Designing a nanobody against UPF0237 protein GXZ25_00305

The starting design is a nanobody with no well-defined modelled position on its target, UPF0237 protein GXZ25_00305 from a Peptococcaceae bacterium. All structures and binding effects described here are computed predictions, not laboratory measurements.

Target sequence: MLSQIDPKEPRGSRIIVTVIGPDRVGIIAGVAQVLASNKINILDISQTILQEFLVMIMVADMSGSTVDLLTLKDSLDKKGLDLGVRIEALHEDAFNFMHRI

Starting nanobody: QVQLQESGGGLVQSGGSLRLSCAASRNISDFQIMGWYRQAPGNQRELVASIFDDGRTNYVDSVKGRFTISRDIAENTVYLQMNSLNPEDTAVYYCKGIRIEYLDVYNYWGKGTQVTVSS

Predicted complex (target, then binder):
Amino acid sequence: MLSQIDPKEPRGSRIIVTVIGPDRVGIIAGVAQVLASNKINILDISQTILQEFLVMIMVADMSGSTVDLLTLKDSLDKKGLDLGVRIEALHEDAFNFMHRI
Amino acid sequence: QVQLQESGGGLVQSGGSLRLSCAASRNISDFQIMGWYRQAPGNQRELVASIFDDGRTNYVDSVKGRFTISRDIAENTVYLQMNSLNPEDTAVYYCKGIRIEYLDVYNYWGKGTQVTVSS
């Protein structure tokens, strides 16, 4: 197997997934299921409950992903409809450009 | 500085209707979610209805079919139309907005408006 076709170099493959909406059972599990079924690893989860609204921010790694970001966003949007929450995903680079001189 | 101001509360007979308004001092499309909460005496404040930035709405079961949340972006206002009111709907109603900017979360509340439903 020619594994060196798979790059050793880092790819800008980290994404930020945000979830906001009424807090209810199964939100974390539902979002995690979408990510796992697309071979996307969750690196970190942070959440806050603001008077029954959940705000959750996840850092995930799509380097092994079976789908591109646009396809993932569509899957997450459909899951958001099922869960009654709003789910967004953006590349981490969109948030980190302000660290540049 | 963001302010949310509720209006439209009052006293109404059972079976009646009221429309609450929540006027914002900034563009309401900047909020990822806005919603209405209510607090009856002796109870915790509870979510009633919410509206996302993409227009989707959510309701608690006790108000489905009777209450409608909507917004008018041009007027920077979120509404709660309340129909078929009953005494269990008596509460102070609060408008809430959450804005996410990068990784920062901003949470805003109105001052509340009283709704009283008499039998």

Residues are numbered sequentially along each chain, not by an antibody scheme. Each design is made from, and compared with, the best so far, called the reference.

The first design carries N107F in the nanobody's CDR3 loop and is predicted to bind worse. Neither the small amide nor the aromatic ring yields a reliable pose, so contacts cannot explain the difference. The starting design remains the reference.

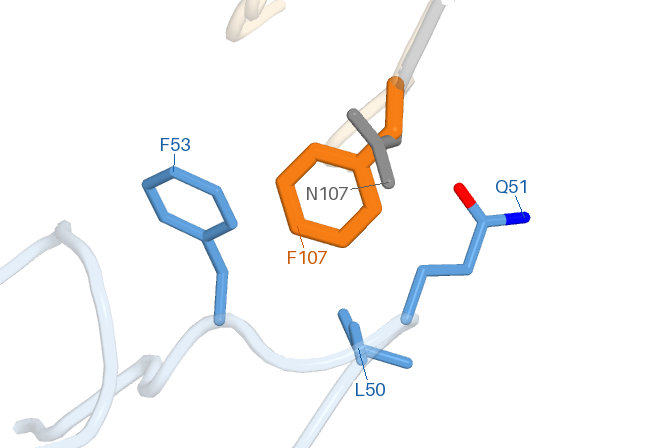
N107F near target Leu50, Gln51 and Phe53, with the old binder laid onto the new pose; old side chains are gray, new ones orange and target residues blue. Here and below, any dashes link polar atoms that lie close in one sampled model; some don't hold up in repeat predictions, and the text doesn't count them.

With N107D instead, the predicted effect is positive. The nanobody settles into a defined pose, with Asp107 against Leu50 on a target strand. Aspartate is shaped much like asparagine, which implicates the charge, although it forms no salt bridge with the target. This design becomes the reference.

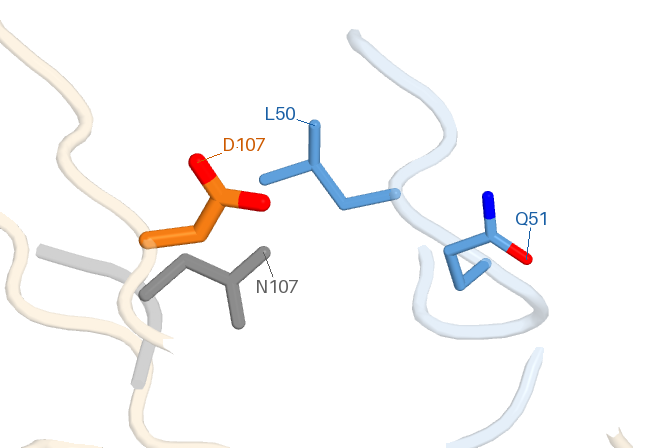
N107D beside target Leu50 and Gln51.

The CDR2 substitution N58A is predicted to bind far worse. Asn58 rests against target Pro22, and trimming it to a methyl group leaves the pose uncertain. The amide may support that contact or the shape of the loop, and it is retained.

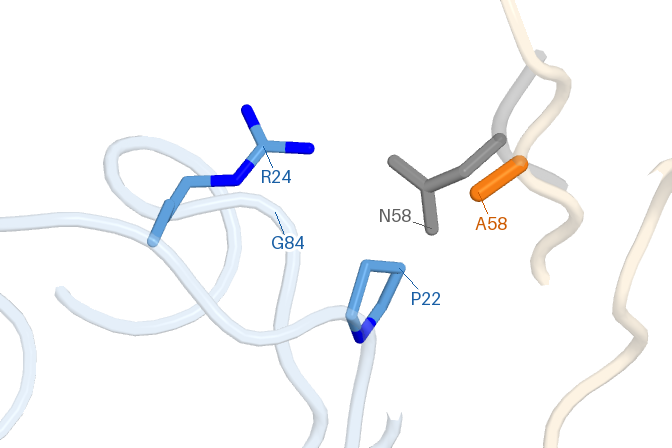
N58A with target Pro22, Arg24 and Gly84.

Pairing D53L with R56K, also in CDR2, has a strongly negative predicted effect. Asp53 forms a salt bridge with target Arg86, though it lies near the like-charged Glu88. Arg56 lies against target Leu81 and hydrogen-bonds to the Val85 backbone, close to the positive Arg86. Leucine cannot form a salt bridge, and lysine has fewer hydrogen-bond donors than arginine. Either could explain why the pose is lost, and neither is kept.

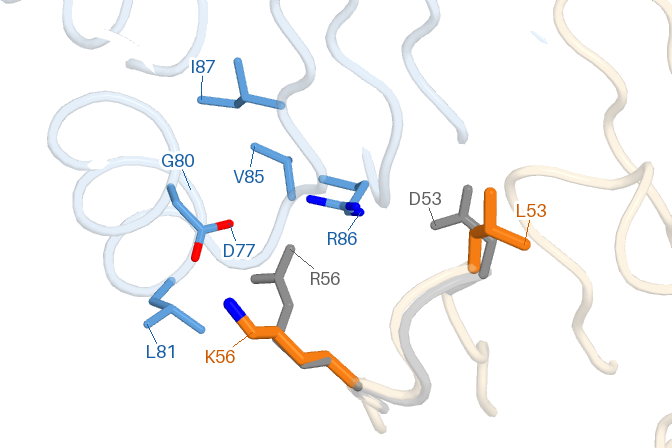
R56K and D53L laid onto the earlier pose, near target Asp77, Leu81, Val85 and Arg86.

F52D, in the same loop, is predicted to bind much worse. The Phe52 ring covers target Gly21, Gly84, Val85 and Arg86, where the glycines leave room for a flat side chain to approach the backbone. Aspartate probably covers too little and is costly to bury. No dependable pose remains, so Phe52 stays.

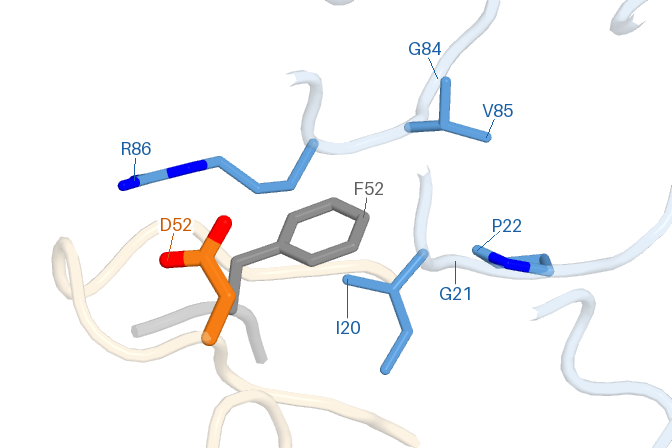
F52D with target Gly21, Gly84, Val85 and Arg86.

A design with T57A in CDR2 is predicted to bind better. Neither threonine nor alanine touches the target consistently, so the contacts do not account for the gain. Ala57 joins Asp107 in the reference.

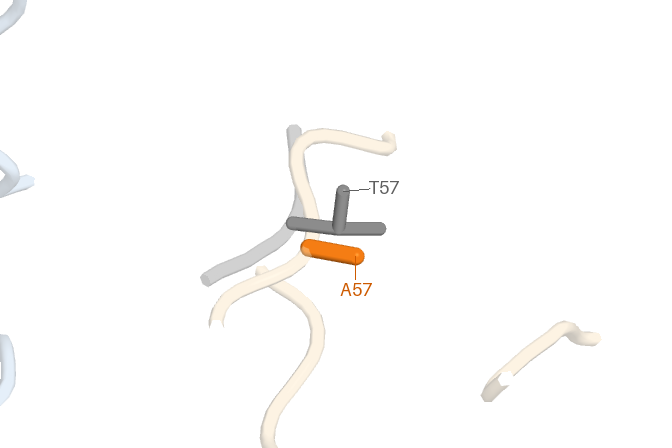
T57A, with no target residue close enough to be drawn.

For Y102N and D107E together in CDR3, the predicted effect is strongly negative. Tyr102 packs against target Ile16 and the helix residues Glu92 and Phe95, and hydrogen-bonds to Glu92. Asparagine has neither its reach nor its ring, while glutamate merely lengthens the acid beside target Leu50. Losing the tyrosine is the likelier reason the pose becomes unreliable, but the two effects are not separated. Both substitutions are dropped.

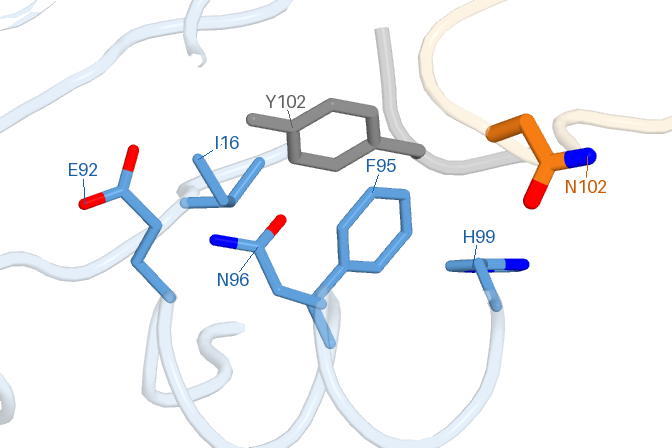
Y102N with target Ile16, Glu92 and Phe95.

I98L in CDR3 is predicted to bind far worse. Ile98 fits against a hydrophobic patch on the target's strands, formed by Ile20, Leu50, Phe53 and Val55. Leucine is just as large but branches farther from the backbone, and it gives no settled pose. Shape appears to matter here, and isoleucine stays.

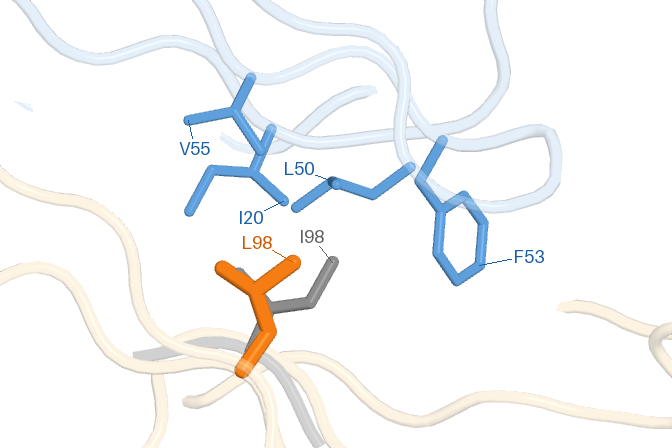
I98L with target Ile20, Leu50, Phe53 and Val55.

Combining the reversion A57T with D107A has a large negative predicted effect. Position 57 has no consistent target contact, whereas Asp107 lies against target Leu50. An earlier reference holds its pose with Thr57, so removing the acid is the more probable cause of the pose being lost here. The reference is unchanged.

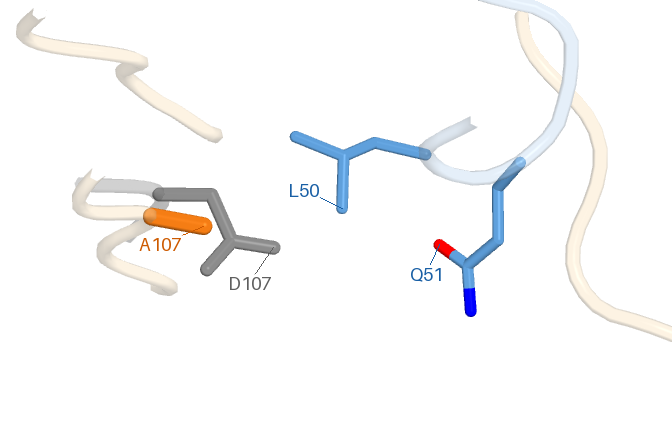
D107A beside target Leu50 and Gln51.

D107M alone is predicted to bind much worse. Methionine might seem a natural neighbor for target Leu50, yet the model no longer places the nanobody with confidence. This again suggests that the charge at 107 matters more than hydrophobic contact, and Asp107 is kept.

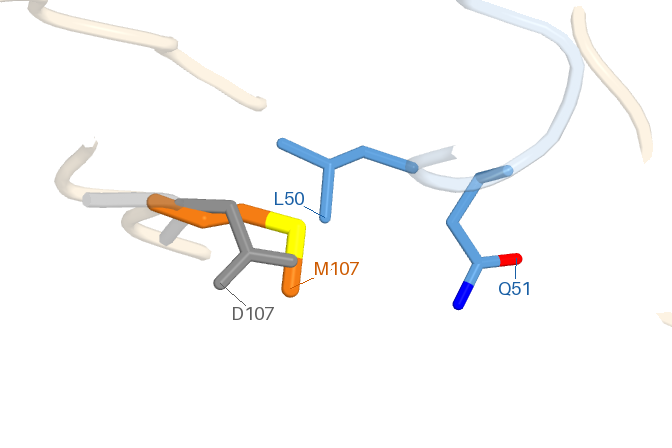
D107M beside target Leu50 and Gln51.

With F52E and N58D in CDR2, the predicted effect is sharply negative. The ring over target Gly21, Gly84, Val85 and Arg86 gives way to an acid, as does Asn58, which has no lasting target contact in this reference. The pose is lost, as with F52D, though Asp58 may share the blame. Neither is carried forward.

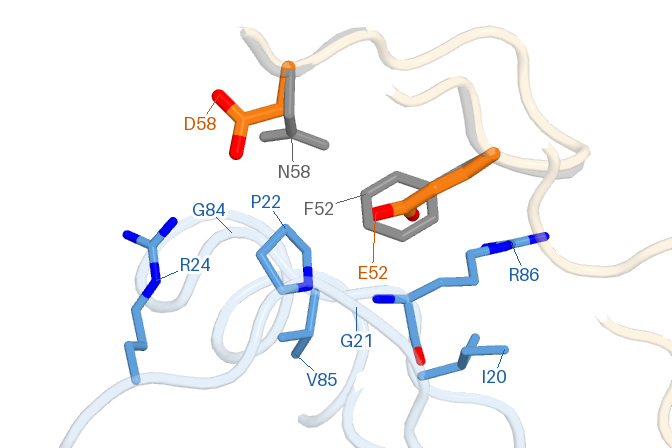
F52E and N58D laid onto the earlier pose, near target Gly21, Pro22, Gly84 and Arg86.

The CDR2 pair S50W and D53S is predicted to bind better. Ser50 touches only target Phe53, whereas the broad ring of Trp50 also reaches Pro22. Ser53 gives up the salt bridge to target Arg86 but hydrogen-bonds to Glu88, which aspartate would tend to repel. Either change may supply the gain, and both enter the reference.

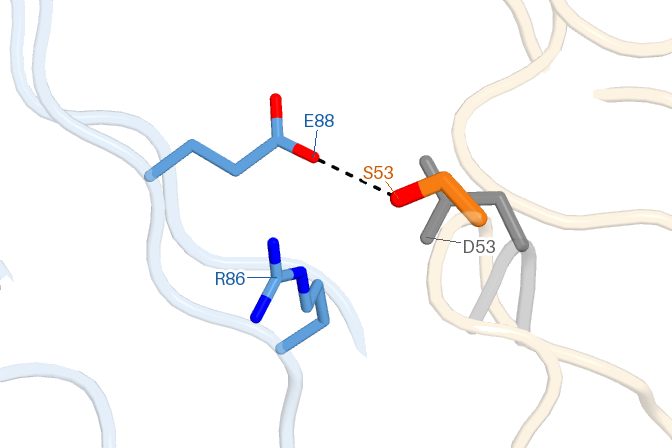
D53S with target Arg86 and Glu88.

S53Y is predicted to bind far worse. Tyrosine leans on target Arg86 but loses serine's hydrogen bond to Glu88. Elsewhere, nanobody Arg56, Ile98 and Ile100 lose contact with target Val85, Val55 and Thr18, respectively, while Lys96, Tyr102 and Leu103 of the nanobody gain contacts. The bulky ring seems to shift the whole interface, and it is discarded.

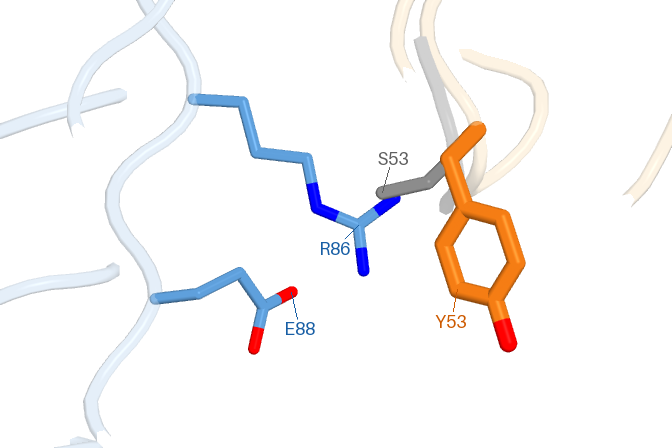
S53Y with target Arg86 and Glu88.

For D54N in CDR2 with I98F in CDR3, the predicted effect is strongly negative. Asn54 still touches target Arg86 but cannot keep the salt bridge made by Asp54. Phe98 retains target Ile20, Leu50 and Phe53 but misses Val55. Despite some new CDR3 contacts, framework Tyr37 loses its contact with target Phe53 and its bond to the Gln51 backbone, and nanobody Tyr102 leaves target Ile16. Lost charge or added bulk could be responsible, and the reference stands.

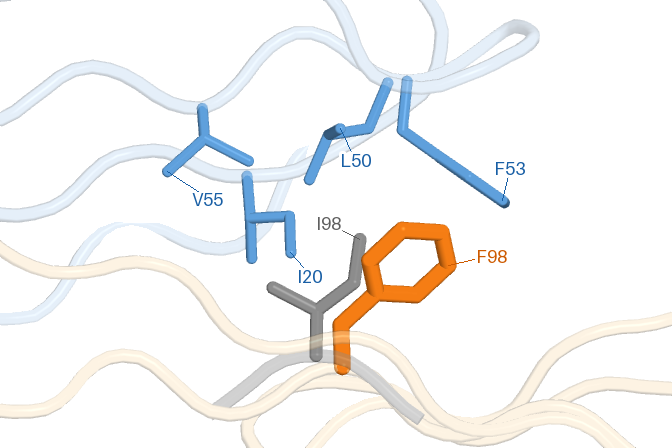
I98F with target Ile20, Leu50, Phe53 and Val55.

A design combining I33L in CDR1 with S53N in CDR2 is predicted to bind better. Leu33 meets target Ile20 and Phe53, as isoleucine does. The Asn53 amide, both a donor and an acceptor, hydrogen-bonds to target Arg86 as well as Glu88. Framework Tyr37 and Leu47 now engage target Glu52, although Tyr37 loses its bond to the Gln51 backbone and nanobody Ile98 leaves target Val55. The added bond at 53 is a plausible but unisolated cause, and both substitutions are adopted.

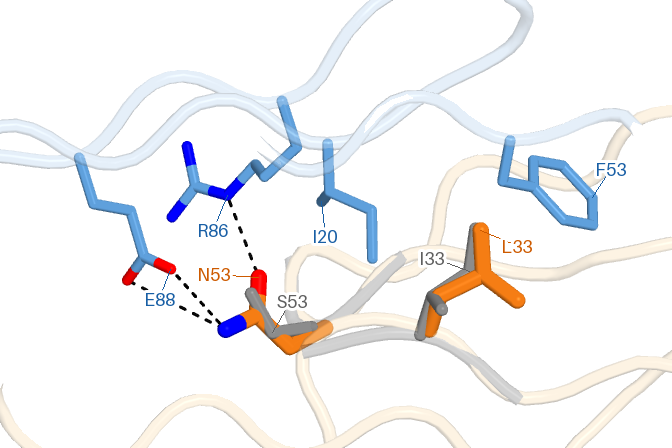
I33L and S53N with target Ile20, Phe53, Arg86 and Glu88.

I100V in CDR3 leaves predicted binding about the same. The shorter valine keeps target Ile57 but no longer reaches Thr18 or Val55, and nanobody Lys96 slips off target Phe53. These contacts appear to be dispensable, but with no gain the reference keeps Ile100.

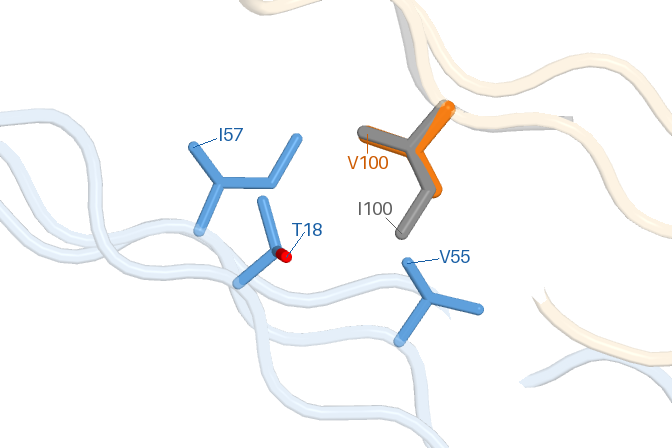
I100V with target Thr18, Val55 and Ile57.

For D107E alone, the predicted effect is neutral. Glutamate lies against target Leu50 just as aspartate does. Nanobody Lys96 trades its contacts with target Gln51 and Phe53 for a hydrogen bond to the Leu50 backbone. Either acid seems to serve in this setting, which points to Y102N as the problem in the earlier pair. Asp107 remains.

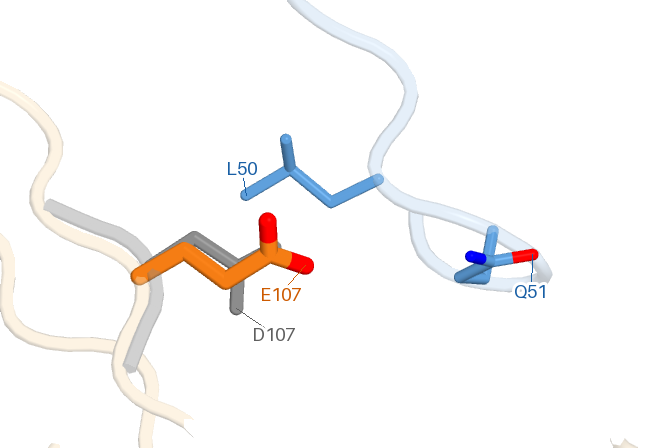
D107E beside target Leu50 and Gln51.

W50F in CDR2 with I98E in CDR3 is predicted to bind far worse. A smaller ring replaces the one spanning target Pro22 and Phe53, and a charge replaces the isoleucine among target Ile20, Leu50 and Phe53. Burying that charge is the likelier reason no reliable pose survives, though neither substitution is tested alone. Both are set aside.

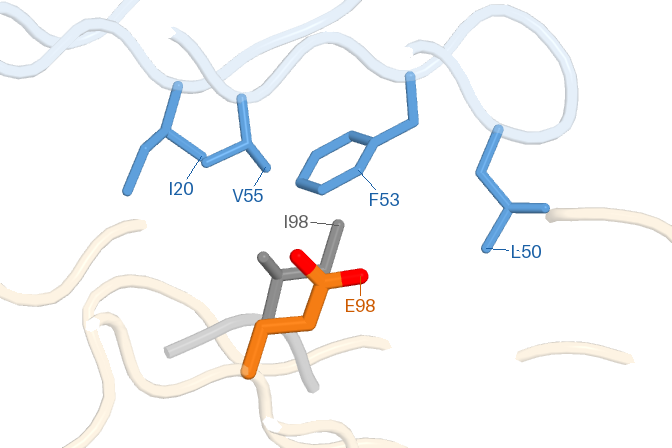
I98E with target Ile20, Leu50, Phe53 and Val55.

The best design overall carries I33L, S50W, D53N, T57A and N107D. It is predicted to bind far better than the start, and its interface is modelled with confidence.

Final nanobody: QVQLQESGGGLVQSGGSLRLSCAASRNISDFQLMGWYRQAPGNQRELVAWIFNDGRANYVDSVKGRFTISRDIAENTVYLQMNSLNPEDTAVYYCKGIRIEYLDVYDYWGKGTQVTVSS

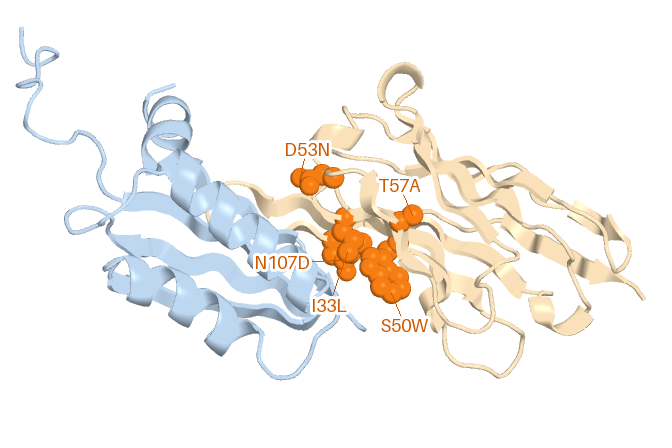
The final complex, with the target pale blue, the nanobody pale orange and side chains that differ from the start as orange spheres.

Against this target, the predictions favor close-fitting hydrophobic cover for the strand surface around Ile20, Leu50 and Phe53. The nanobody supplies it with Leu33, Trp50 and Ile98, helped by framework Tyr37 and Leu47. Position 98 appears to need isoleucine's shape, whereas position 100 also accepts valine. The predictions also favor aromatic rings at nanobody position 52, over target Gly21 and Val85, and at 102, against target Glu92 and Phe95.

Near the oppositely charged target residues Arg86 and Glu88, the favored arrangement is a small, neutral hydrogen-bonding side chain at nanobody position 53, with Asp54 pairing with Arg86 and Arg56 bonding to the Val85 backbone. An acid at 107, alanine at 57 and asparagine at 58 are also preferred, for reasons the contacts leave unclear. The predictions argue against acids at 52 or 98, a bulky ring at 53, and uncharged residues at 107.